User: The target is N-(5'-phosphoribosyl)anthranilate isomerase from Pseudomonadota.

Target sequence: MRTRVKICGITRRQDADFAVKSGVDAIGLVFYEPSPRAVTMAQAAAITAQLPPFVSVVGLFVDATPEKVLQTLEQVPLSLLQFHGNESAEYCAQFNMPYIKAVRMQTATDLIQAANHFSGASALLLDSYQQGVPGEPDRPLTGP

Starting minibinder: VRVVTIRVSRMSAKLKRKVARLIRRAQRREFTAEEVEELAEEHLDEEDYEGVDTEAHSEVLLN

The two are predicted to dock like this:
């Protein structure tokens, strides 16, 4: 019945600690190097060290190699993966981990098609930034 | 179940207060579609780069 809250883009342990103390449902860590909010595997391990239970730790990837995802899983205690690029359903399923797939939506038909295509996903994330205007320098950024 | 994703970088004291208030609101009840849209509109504020980067139409279908 309540809305769940995920705080994504955490880069410092003190911000993760504050989010958890505030009662957040999940924190997100970005492993996409071009992002201004990206963290290394070592940084993410430090941020997540000794987090209390009952908070999901989500790792966000954009078209990463399978090797990068697997290496990250070895070093960081992720509970959920988030794929925010153009990853296929087969790619997403290979890690045998719960995952969220971000999809760019404009219609209810798009949602139904995405849900069927990513039927193995634990959830879909509907990205509200799909309406970019080509050539506009000050439009909002989308994705990570 | 609806999930609101808030993207941050470094949290100033002002941003921390906004985040804490948002989390408490979400704990009381499910956000309406209007409330989600309002969060998305805040997302267009370019002056608040340290601030909240809300994906207001982010809905999660749980299995």
């Amino acid at each position: 019945m309540r809305t769940r809250v995920k705080i994504c883009g955490i880069t410092r342990r003190q911000d993760a600690d504050f989010a958890v103390k505030s009662g957040v449902d999940a924190i997100g860590l970005v492993f996409y190097e071009p992002s201004p909010r990206a963290v290394t595997m070592a940084q993410a391990a430090a941020i997540t060290a000794q987090l209390p239970p009952f908070v999901s730790v989500v790792g966000l990837f954009v078209d990463a190699t399978p090797e990068k995802v697997l290496q990250t899983l070895e070093q960081v205690p992720l509970s959920l993966l988030q794929f925010h690029g153009n990853e296929s359903a087969e790619y997403c399923a290979q890690f045998n981990m719960p995952y969220i797939k971000a999809v760019r939506m404009q219609t209810a038909t798009d949602l139904i098609q995405a849900a069927n295509h990513f039927s193995g996903a634990s959830a879909l994330l509907l990205d509200s930034y799909q309406q970019g205007v080509p050539g506009e320098p000050d439009r909002p950024l989308t994705g990570p | 179940v609806r999930v609101v994703t808030i993207r941050v970088s470094r949290m100033s004291a002002k941003l921390k207060r906004k985040v804490a208030r948002l989390i408490r609101r979400a704990q009381r009840r499910e956000f309406t579609a209007e409330e989600v849209e309002e969060l998305a509109e805040e997302h267009l504020d370019e002056e608040d780069y340290e601030g909240v980067d809300t994906e207001a139409h982010s809905e999660v279908l749980l299995n």

All structures and outcomes here are computed predictions, with no experimental confirmation.

The first round is Met11Lys. The binder's loop residue Met11 rests against target Asp15 and hydrogen-bonds to it through its backbone. Does this edit make a better or a worse binder?

Advisor: A worse binder, by prediction, so the starting design stays. The variant has no reliable pose. Lysine might seem to suit a nearby aspartate, but methionine's nonpolar side chain may matter more for seating this loop.

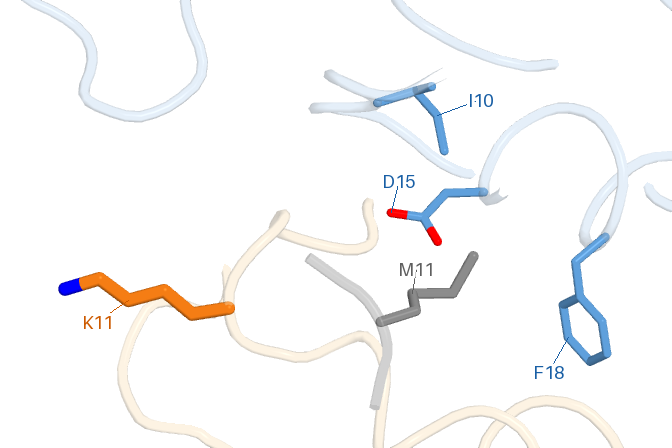
Met11Lys is laid onto the earlier pose, with the old side chain gray, the new one orange, and target Ile10, Asp15 and Phe18 blue. Only one of the repeated predictions is pictured each time, with dashes for its possible hydrogen bonds; the text goes by what most predictions agree on, which may be fewer bonds.

User: Neither of the binder's helical residues His43 and Tyr49 touches the target steadily. How do His43Ala and Tyr49Asp together change binding?

Advisor: They leave predicted binding as is, and are not kept. Neither new residue makes steady contact, which may explain the tolerance. Elsewhere, the binder's second strand gains some packing while its first loses some.

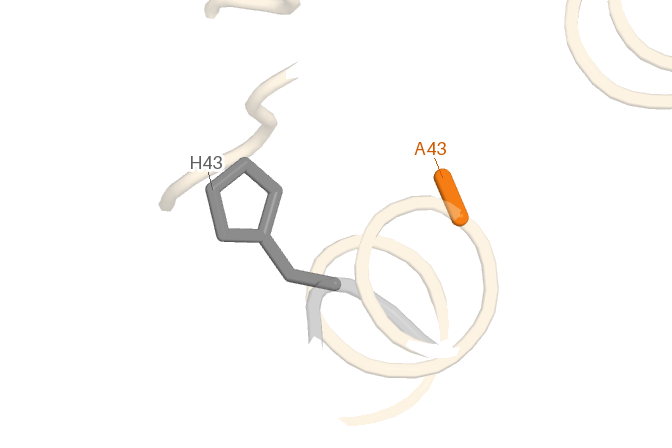
His43Ala is shown with the old binder laid onto the new pose and no target residue close enough to draw.

User: Next come Arg2Ile and His43Met. Binder Arg2 pairs its backbone with target Arg4, while His43 has no steady partner. Is complex formation favoured or disfavoured?

Advisor: Neither, in the model, so both edits are dropped. Ile2 keeps the backbone bond and also touches target Thr3. The pose shifts, and binder Lys16 gains a salt bridge to target Asp15. Backbone pairing probably leaves position 2 free to take different side chains.

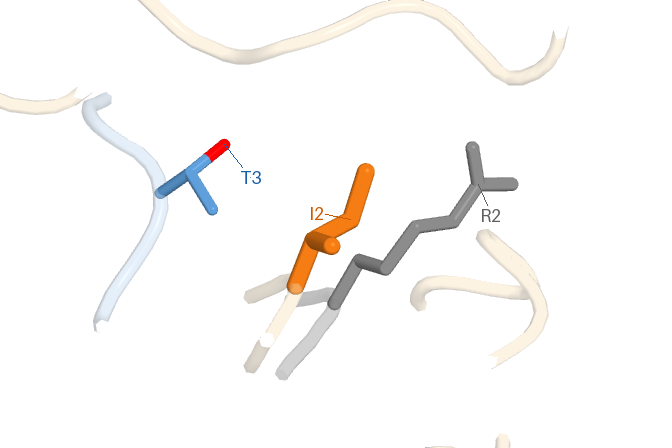
Arg2Ile is shown beside target Thr3.

User: The backbone of binder Ser9, in a loop, hydrogen-bonds to target Thr11. Is binding up, down or flat after Ser9Leu?

Advisor: Flat, as predicted, so serine stays. Leu9 retains that bond and leans on target Arg37, which also gains a hydrogen bond from the backbone of binder Val8. These additions bring no clear benefit.

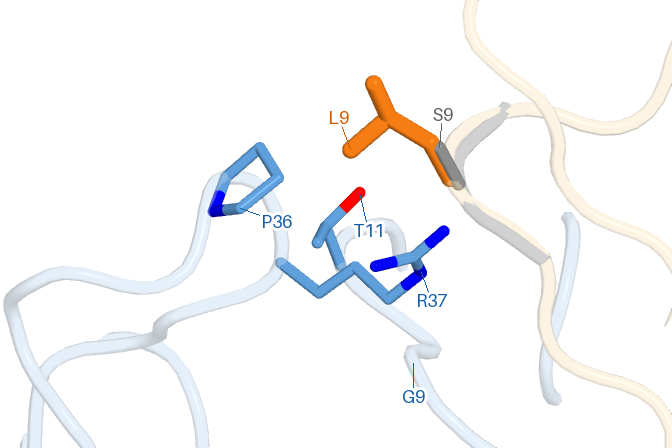
Ser9Leu is shown with target Gly9, Thr11, Pro36 and Arg37.

User: Val60, on the binder's second strand, sits against target Ala123. Does Val60Leu give a better or a worse binder?

Advisor: Neither; predicted binding stays comparable, and valine remains. Leu60 only grazes target Ala123, Leu124 and Leu125, and binder Arg7 loses its hydrogen bond to the backbone of target Gly143. The longer side chain apparently finds no snugger fit.

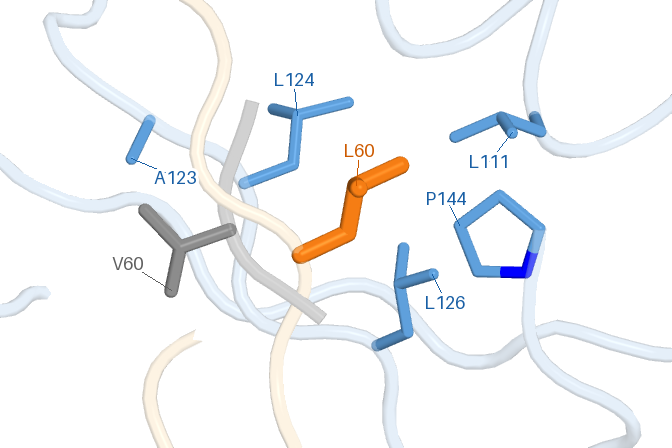
Val60Leu is shown with target Leu111, Ala123, Leu124 and Leu126.

User: Ala26, in the binder's first helix, touches target Thr3. Briefly, how does Ala26Gln change binding?

Advisor: It erodes predicted binding and is discarded. The variant cannot be placed confidently on the target. A likely reason is that glutamine brings a polar amide toward target Val5, where it may lack hydrogen-bond partners.

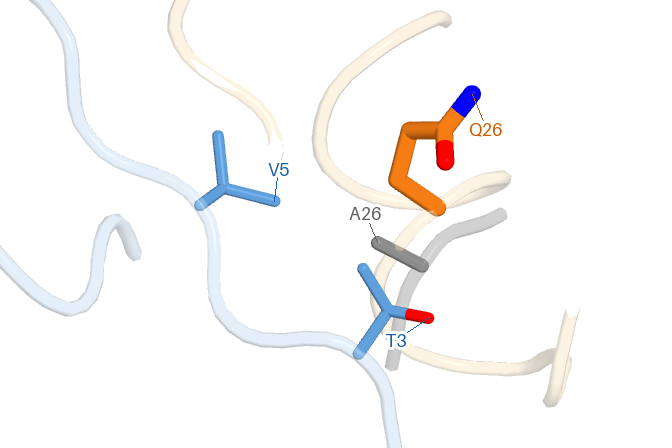
Ala26Gln is shown with target Thr3 and Val5.

User: On the binder's first strand, Val8 lies against target Ile7 and pairs its backbone with target Cys8. Does Val8Glu favour or disfavour the complex?

Advisor: The complex is predicted to be disfavoured, so valine stays. No dependable pose emerges. Placing a carboxylate against isoleucine would probably strip water from the charge without compensation.

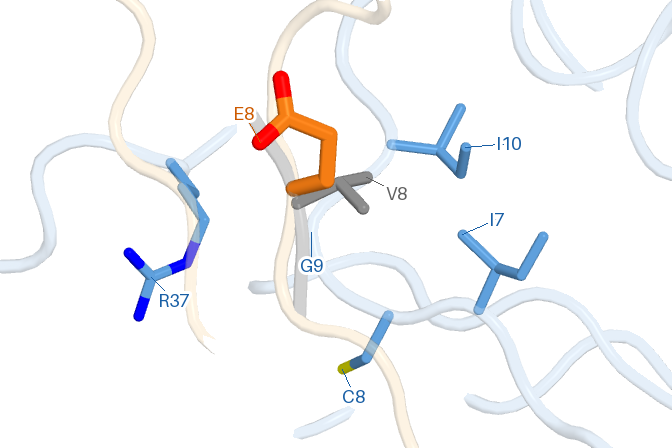
Val8Glu is shown with target Ile7, Cys8, Gly9, Ile10 and Arg37.

User: On the same strand, Ile6 contacts target Ile7 and forms backbone bonds with target Lys6 and Cys8. Up, down or flat after Ile6Gln?

Advisor: Flat in the prediction, and the edit is not kept. Gln6 preserves the backbone bonds but loses the Ile7 contact, while binder Leu22 now meets target Val5. Strand pairing seems to matter more here than the side chain.

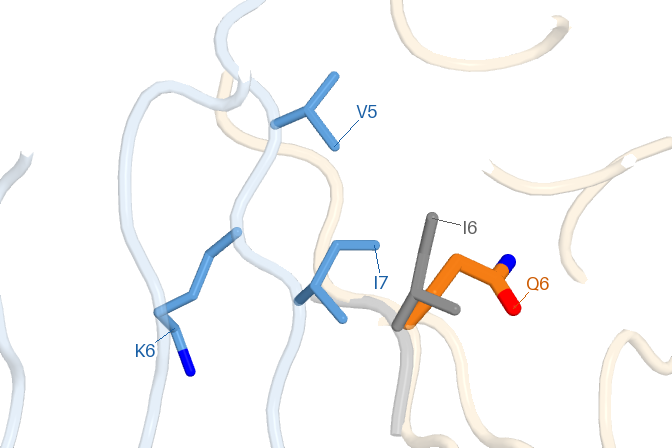
Ile6Gln is shown with target Val5, Lys6 and Ile7.

User: Ile6Val changes that same residue, together with His57Asn on the second strand, where histidine brushes target Leu126 and Ser128. Is this a better or a worse binder?

Advisor: Neither; it is computed to be comparable, so the start remains the best design so far. Val6 keeps both the backbone bonds and the contact with target Ile7, as expected of a similar branched residue. Asn57 settles against target Leu125 without evident benefit.

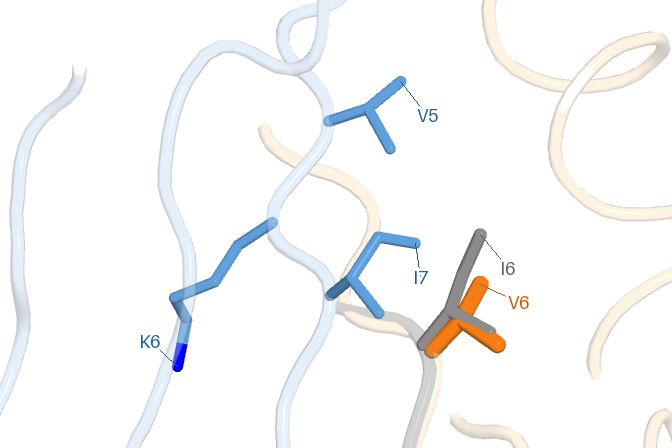
Ile6Val is shown with target Val5, Lys6 and Ile7.

User: Binder Lys16, in the first helix, lies against target Phe18. Binder Glu30, in a loop, touches target Met1 and Arg2 and shares a backbone bond with Met1. What do Lys16Leu and Glu30Lys do to binding?

Advisor: They erode modelled binding and are dropped. The pose becomes too uncertain to read contacts from. Removing a positive charge near target Asp15 could hurt, as could adding one near target Arg2, but the two effects cannot be separated.

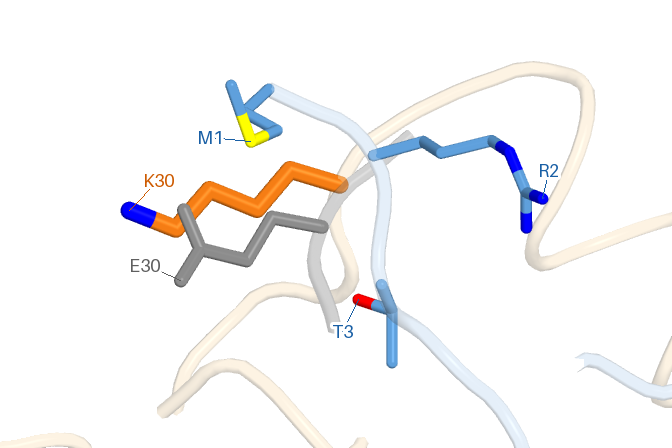
Glu30Lys is shown with target Met1, Arg2 and Thr3.

User: Thr54, on the binder's second strand, has no lasting contact with the target. Is complex formation favoured or disfavoured by Thr54Val?

Advisor: Strongly favoured, by prediction, and this becomes the best design so far. Val54 also lacks steady contact, so its own contacts do not explain the gain. Elsewhere, binder Lys16 forms a salt bridge with target Asp15, binder Val1 hydrogen-bonds to target Thr3, and binder Ile6 switches from target Ile7 to Val5, while binder Val3 and Thr5 lose packing. Valine may stabilise the binder's own strand or fold.

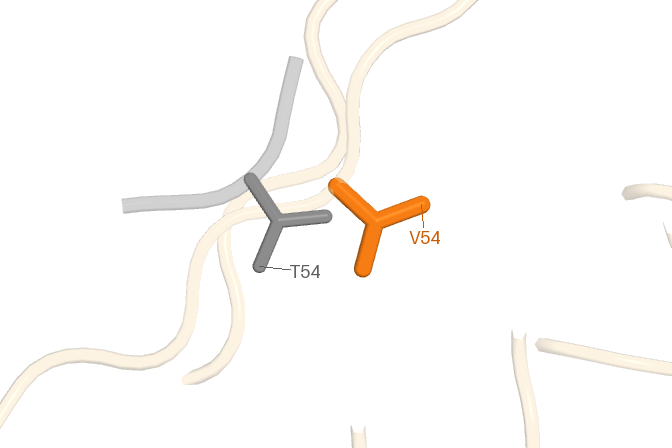
Thr54Val is shown with no target residue close enough to draw.

User: With Val54 in place, binder Ser9 only skims target Arg37. Is binding up, down or flat after Ser9Lys?

Advisor: Up in the model, so Lys9 joins Val54 in the best design so far. Lysine also just skims Arg37. Binder Val8 loses contact with target Ile7, but like charges separate: binder Arg10 from target Arg12, and binder Glu55 from target Asp127. Reduced repulsion is a possible, indirect explanation.

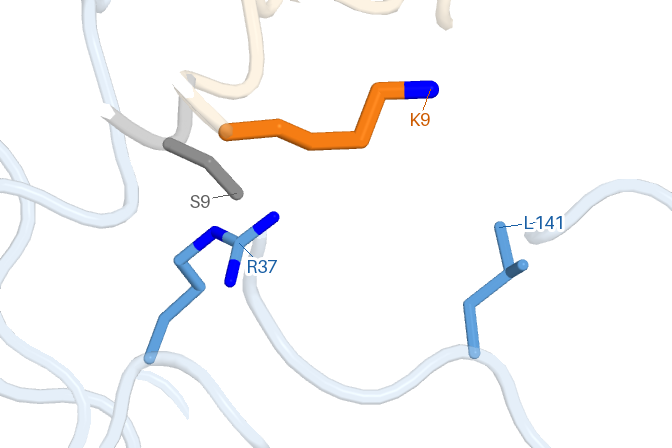
Ser9Lys is shown with target Arg37 and Leu141.

User: This round combines Arg2Asp and Ala26Leu. Binder Arg2 still pairs with the backbone of target Arg4, and Ala26 now lightly touches target Thr3 and Val5. A better or a worse binder?

Advisor: A better binder is predicted, and both edits carry forward. Asp2 keeps the backbone bond, and Leu26 nestles against target Val5. Binder Glu59 gains a salt bridge to target Arg4, and binder Leu62 a backbone bond to target Ser122. Leucine plausibly fills a nonpolar gap, and aspartate may suit the nearby arginine, but neither can be credited alone.

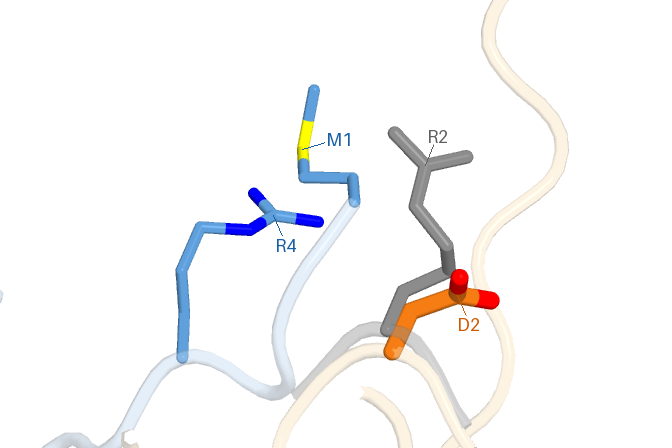
Arg2Asp is shown with target Met1 and Arg4.

User: On the binder's second strand, Ala56 makes backbone bonds with target Ser128 and Tyr129 and rests on the tyrosine. How does Ala56Ser change binding?

Advisor: It leaves computed binding about the same, and alanine stays. Ser56 holds the bond to Ser128 but loses its interactions with Tyr129, suggesting that these are dispensable.

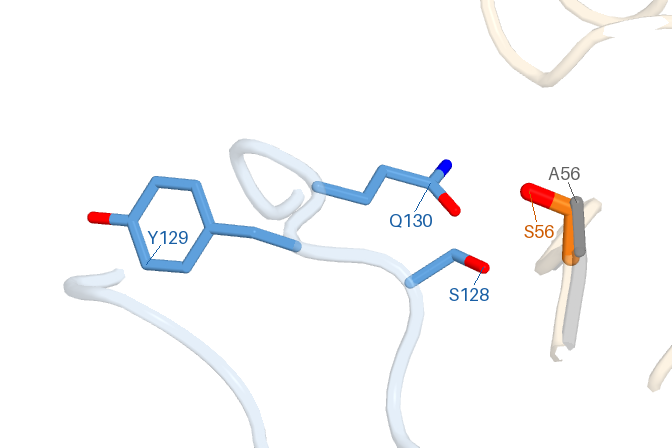
Ala56Ser is shown with target Ser128, Tyr129 and Gln130.

User: Binder Glu30 now only grazes target Met1, Arg2 and Thr3, and binder Glu55 is similarly loose near target Tyr129, Gln130 and Thr142. Do Glu30Tyr and Glu55Gln favour or disfavour the complex?

Advisor: Neither; predicted formation is unaffected, and neither edit is kept. Tyr30 remains loosely placed by the same residues, while Gln55 lies against target Gln130. Both side chains are probably peripheral.

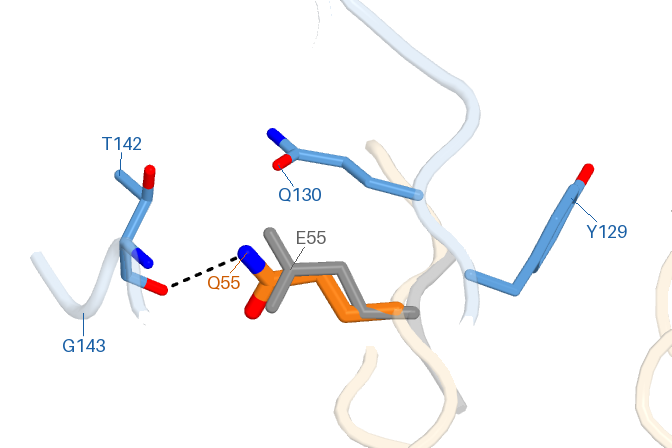
Glu55Gln is shown with target Tyr129, Gln130, Thr142 and Gly143.

User: Binder Leu26 sits against target Val5. Up, down or flat after Leu26Gln?

Advisor: Sharply down in the prediction, so leucine stays. No trustworthy pose remains. Glutamine has now fared worse than both the smaller alanine and the similarly sized leucine, which points to polarity more than bulk as the problem.

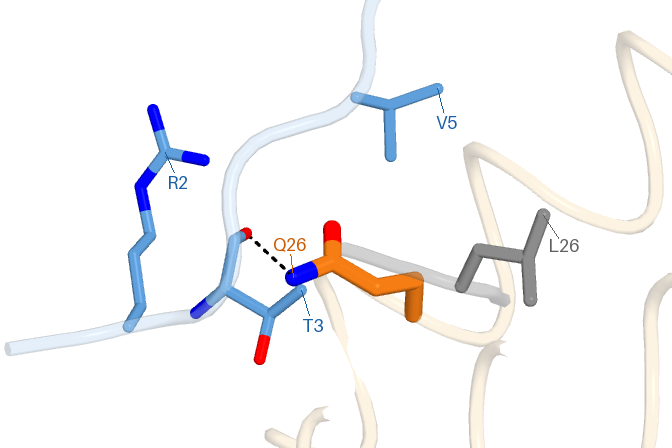
Leu26Gln is shown with target Arg2, Thr3 and Val5.

User: Binder His57 now contacts target Leu125. Does His57Gln make a better or a worse binder?

Advisor: Neither; it is expected to bind comparably, and histidine remains. Gln57 keeps that contact and adds a hydrogen bond to target Asp127. Binder Glu55 also comes close to that aspartate, so repulsion may offset the new bond.

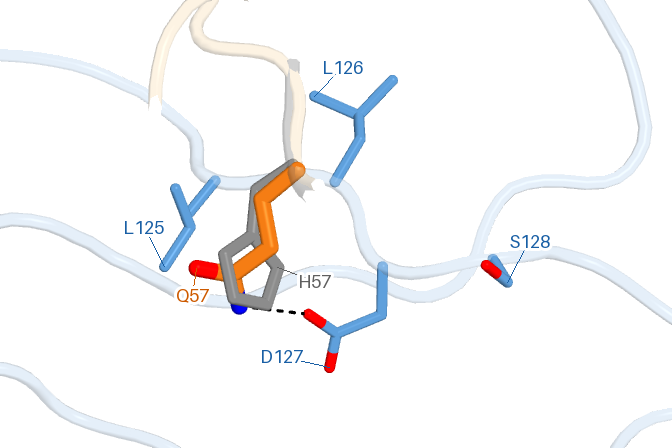
His57Gln is shown with target Leu125, Leu126, Asp127 and Ser128.

User: In the binder's first helix, Gln27 touches target Arg2 and Val5 and hydrogen-bonds to target Asp25 and the Gly23 backbone. Binder Ser58 lies against target Leu126 and pairs with its backbone. How do Gln27Trp and Ser58Arg change binding?

Advisor: They erode predicted binding and are discarded. Trp27 contacts target Arg2, Ser22 and Gly23 but loses the hydrogen bonds and the Val5 contact, whereas Arg58 keeps serine's interactions. Binder Ile6 also leaves target Val5, and binder Arg29 loses a bond to target Thr3. Losing glutamine's bonds is a plausible cause, though neither edit is tested alone.

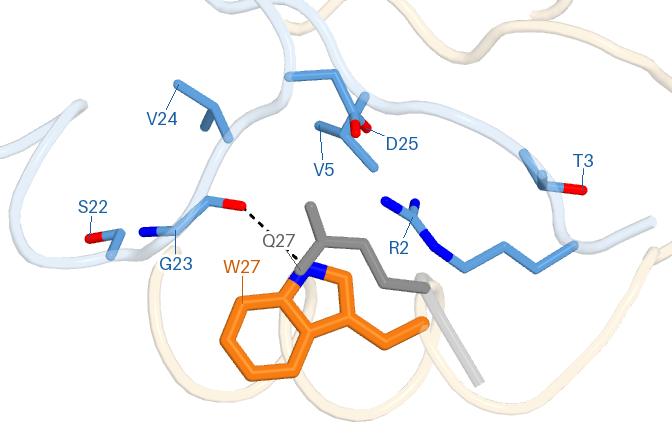
Gln27Trp is shown with target Arg2, Val5, Ser22, Gly23 and Asp25.

User: Which design ranks highest overall?

Advisor: The one carrying Arg2Asp, Ser9Lys, Ala26Leu and Thr54Val. It has a confidently modelled interface and is predicted to bind far better than the start.

Final sequence: VDVVTIRVKRMSAKLKRKVARLIRRLQRREFTAEEVEELAEEHLDEEDYEGVDVEAHSEVLLN

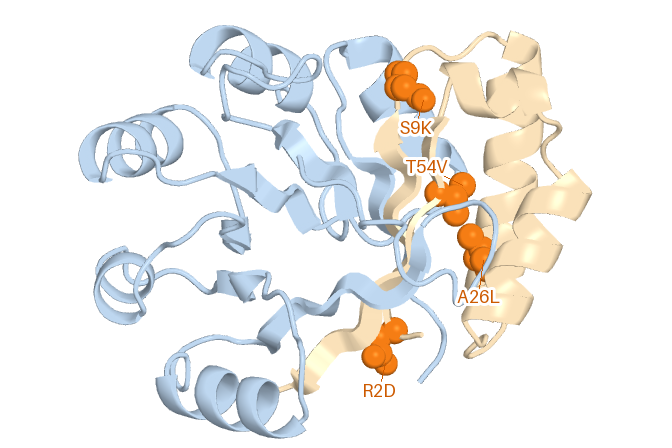
The whole final complex is shown with the target pale blue, the binder pale orange, and side chains that differ from the start as orange spheres.

User: What does this target want from a binder?

Advisor: The predictions favour backbone pairing along two stretches of the target. Binder positions 2, 4, 6 and 8 pair with target Arg4, Lys6 and Cys8, while positions 54, 56, 58, 60 and 62 run from target Gln131 back to Ser122. Several side chains here tolerate change, including those at 6, 56 and 57, and an extra contact does not ensure a gain.

The binder's first helix supplies nonpolar packing: Val19 and Ala20 against target Phe18, and Ile23 and Leu26 against target Val5. Polar contacts flank this patch, with binder Lys16 reaching target Asp15 and binder Gln27 bonding to target Gly23 and Asp25. The predictions also favour valine at binder position 54 and lysine at 9, probably for indirect reasons.

In the binder, they argue against glutamate at 8, lysine in place of Met11 and glutamine at 26, all sites where nonpolar side chains fare better. Lys16Leu with Glu30Lys, and Gln27Trp with Ser58Arg, are also predicted to weaken binding, though that evidence applies only to each pair.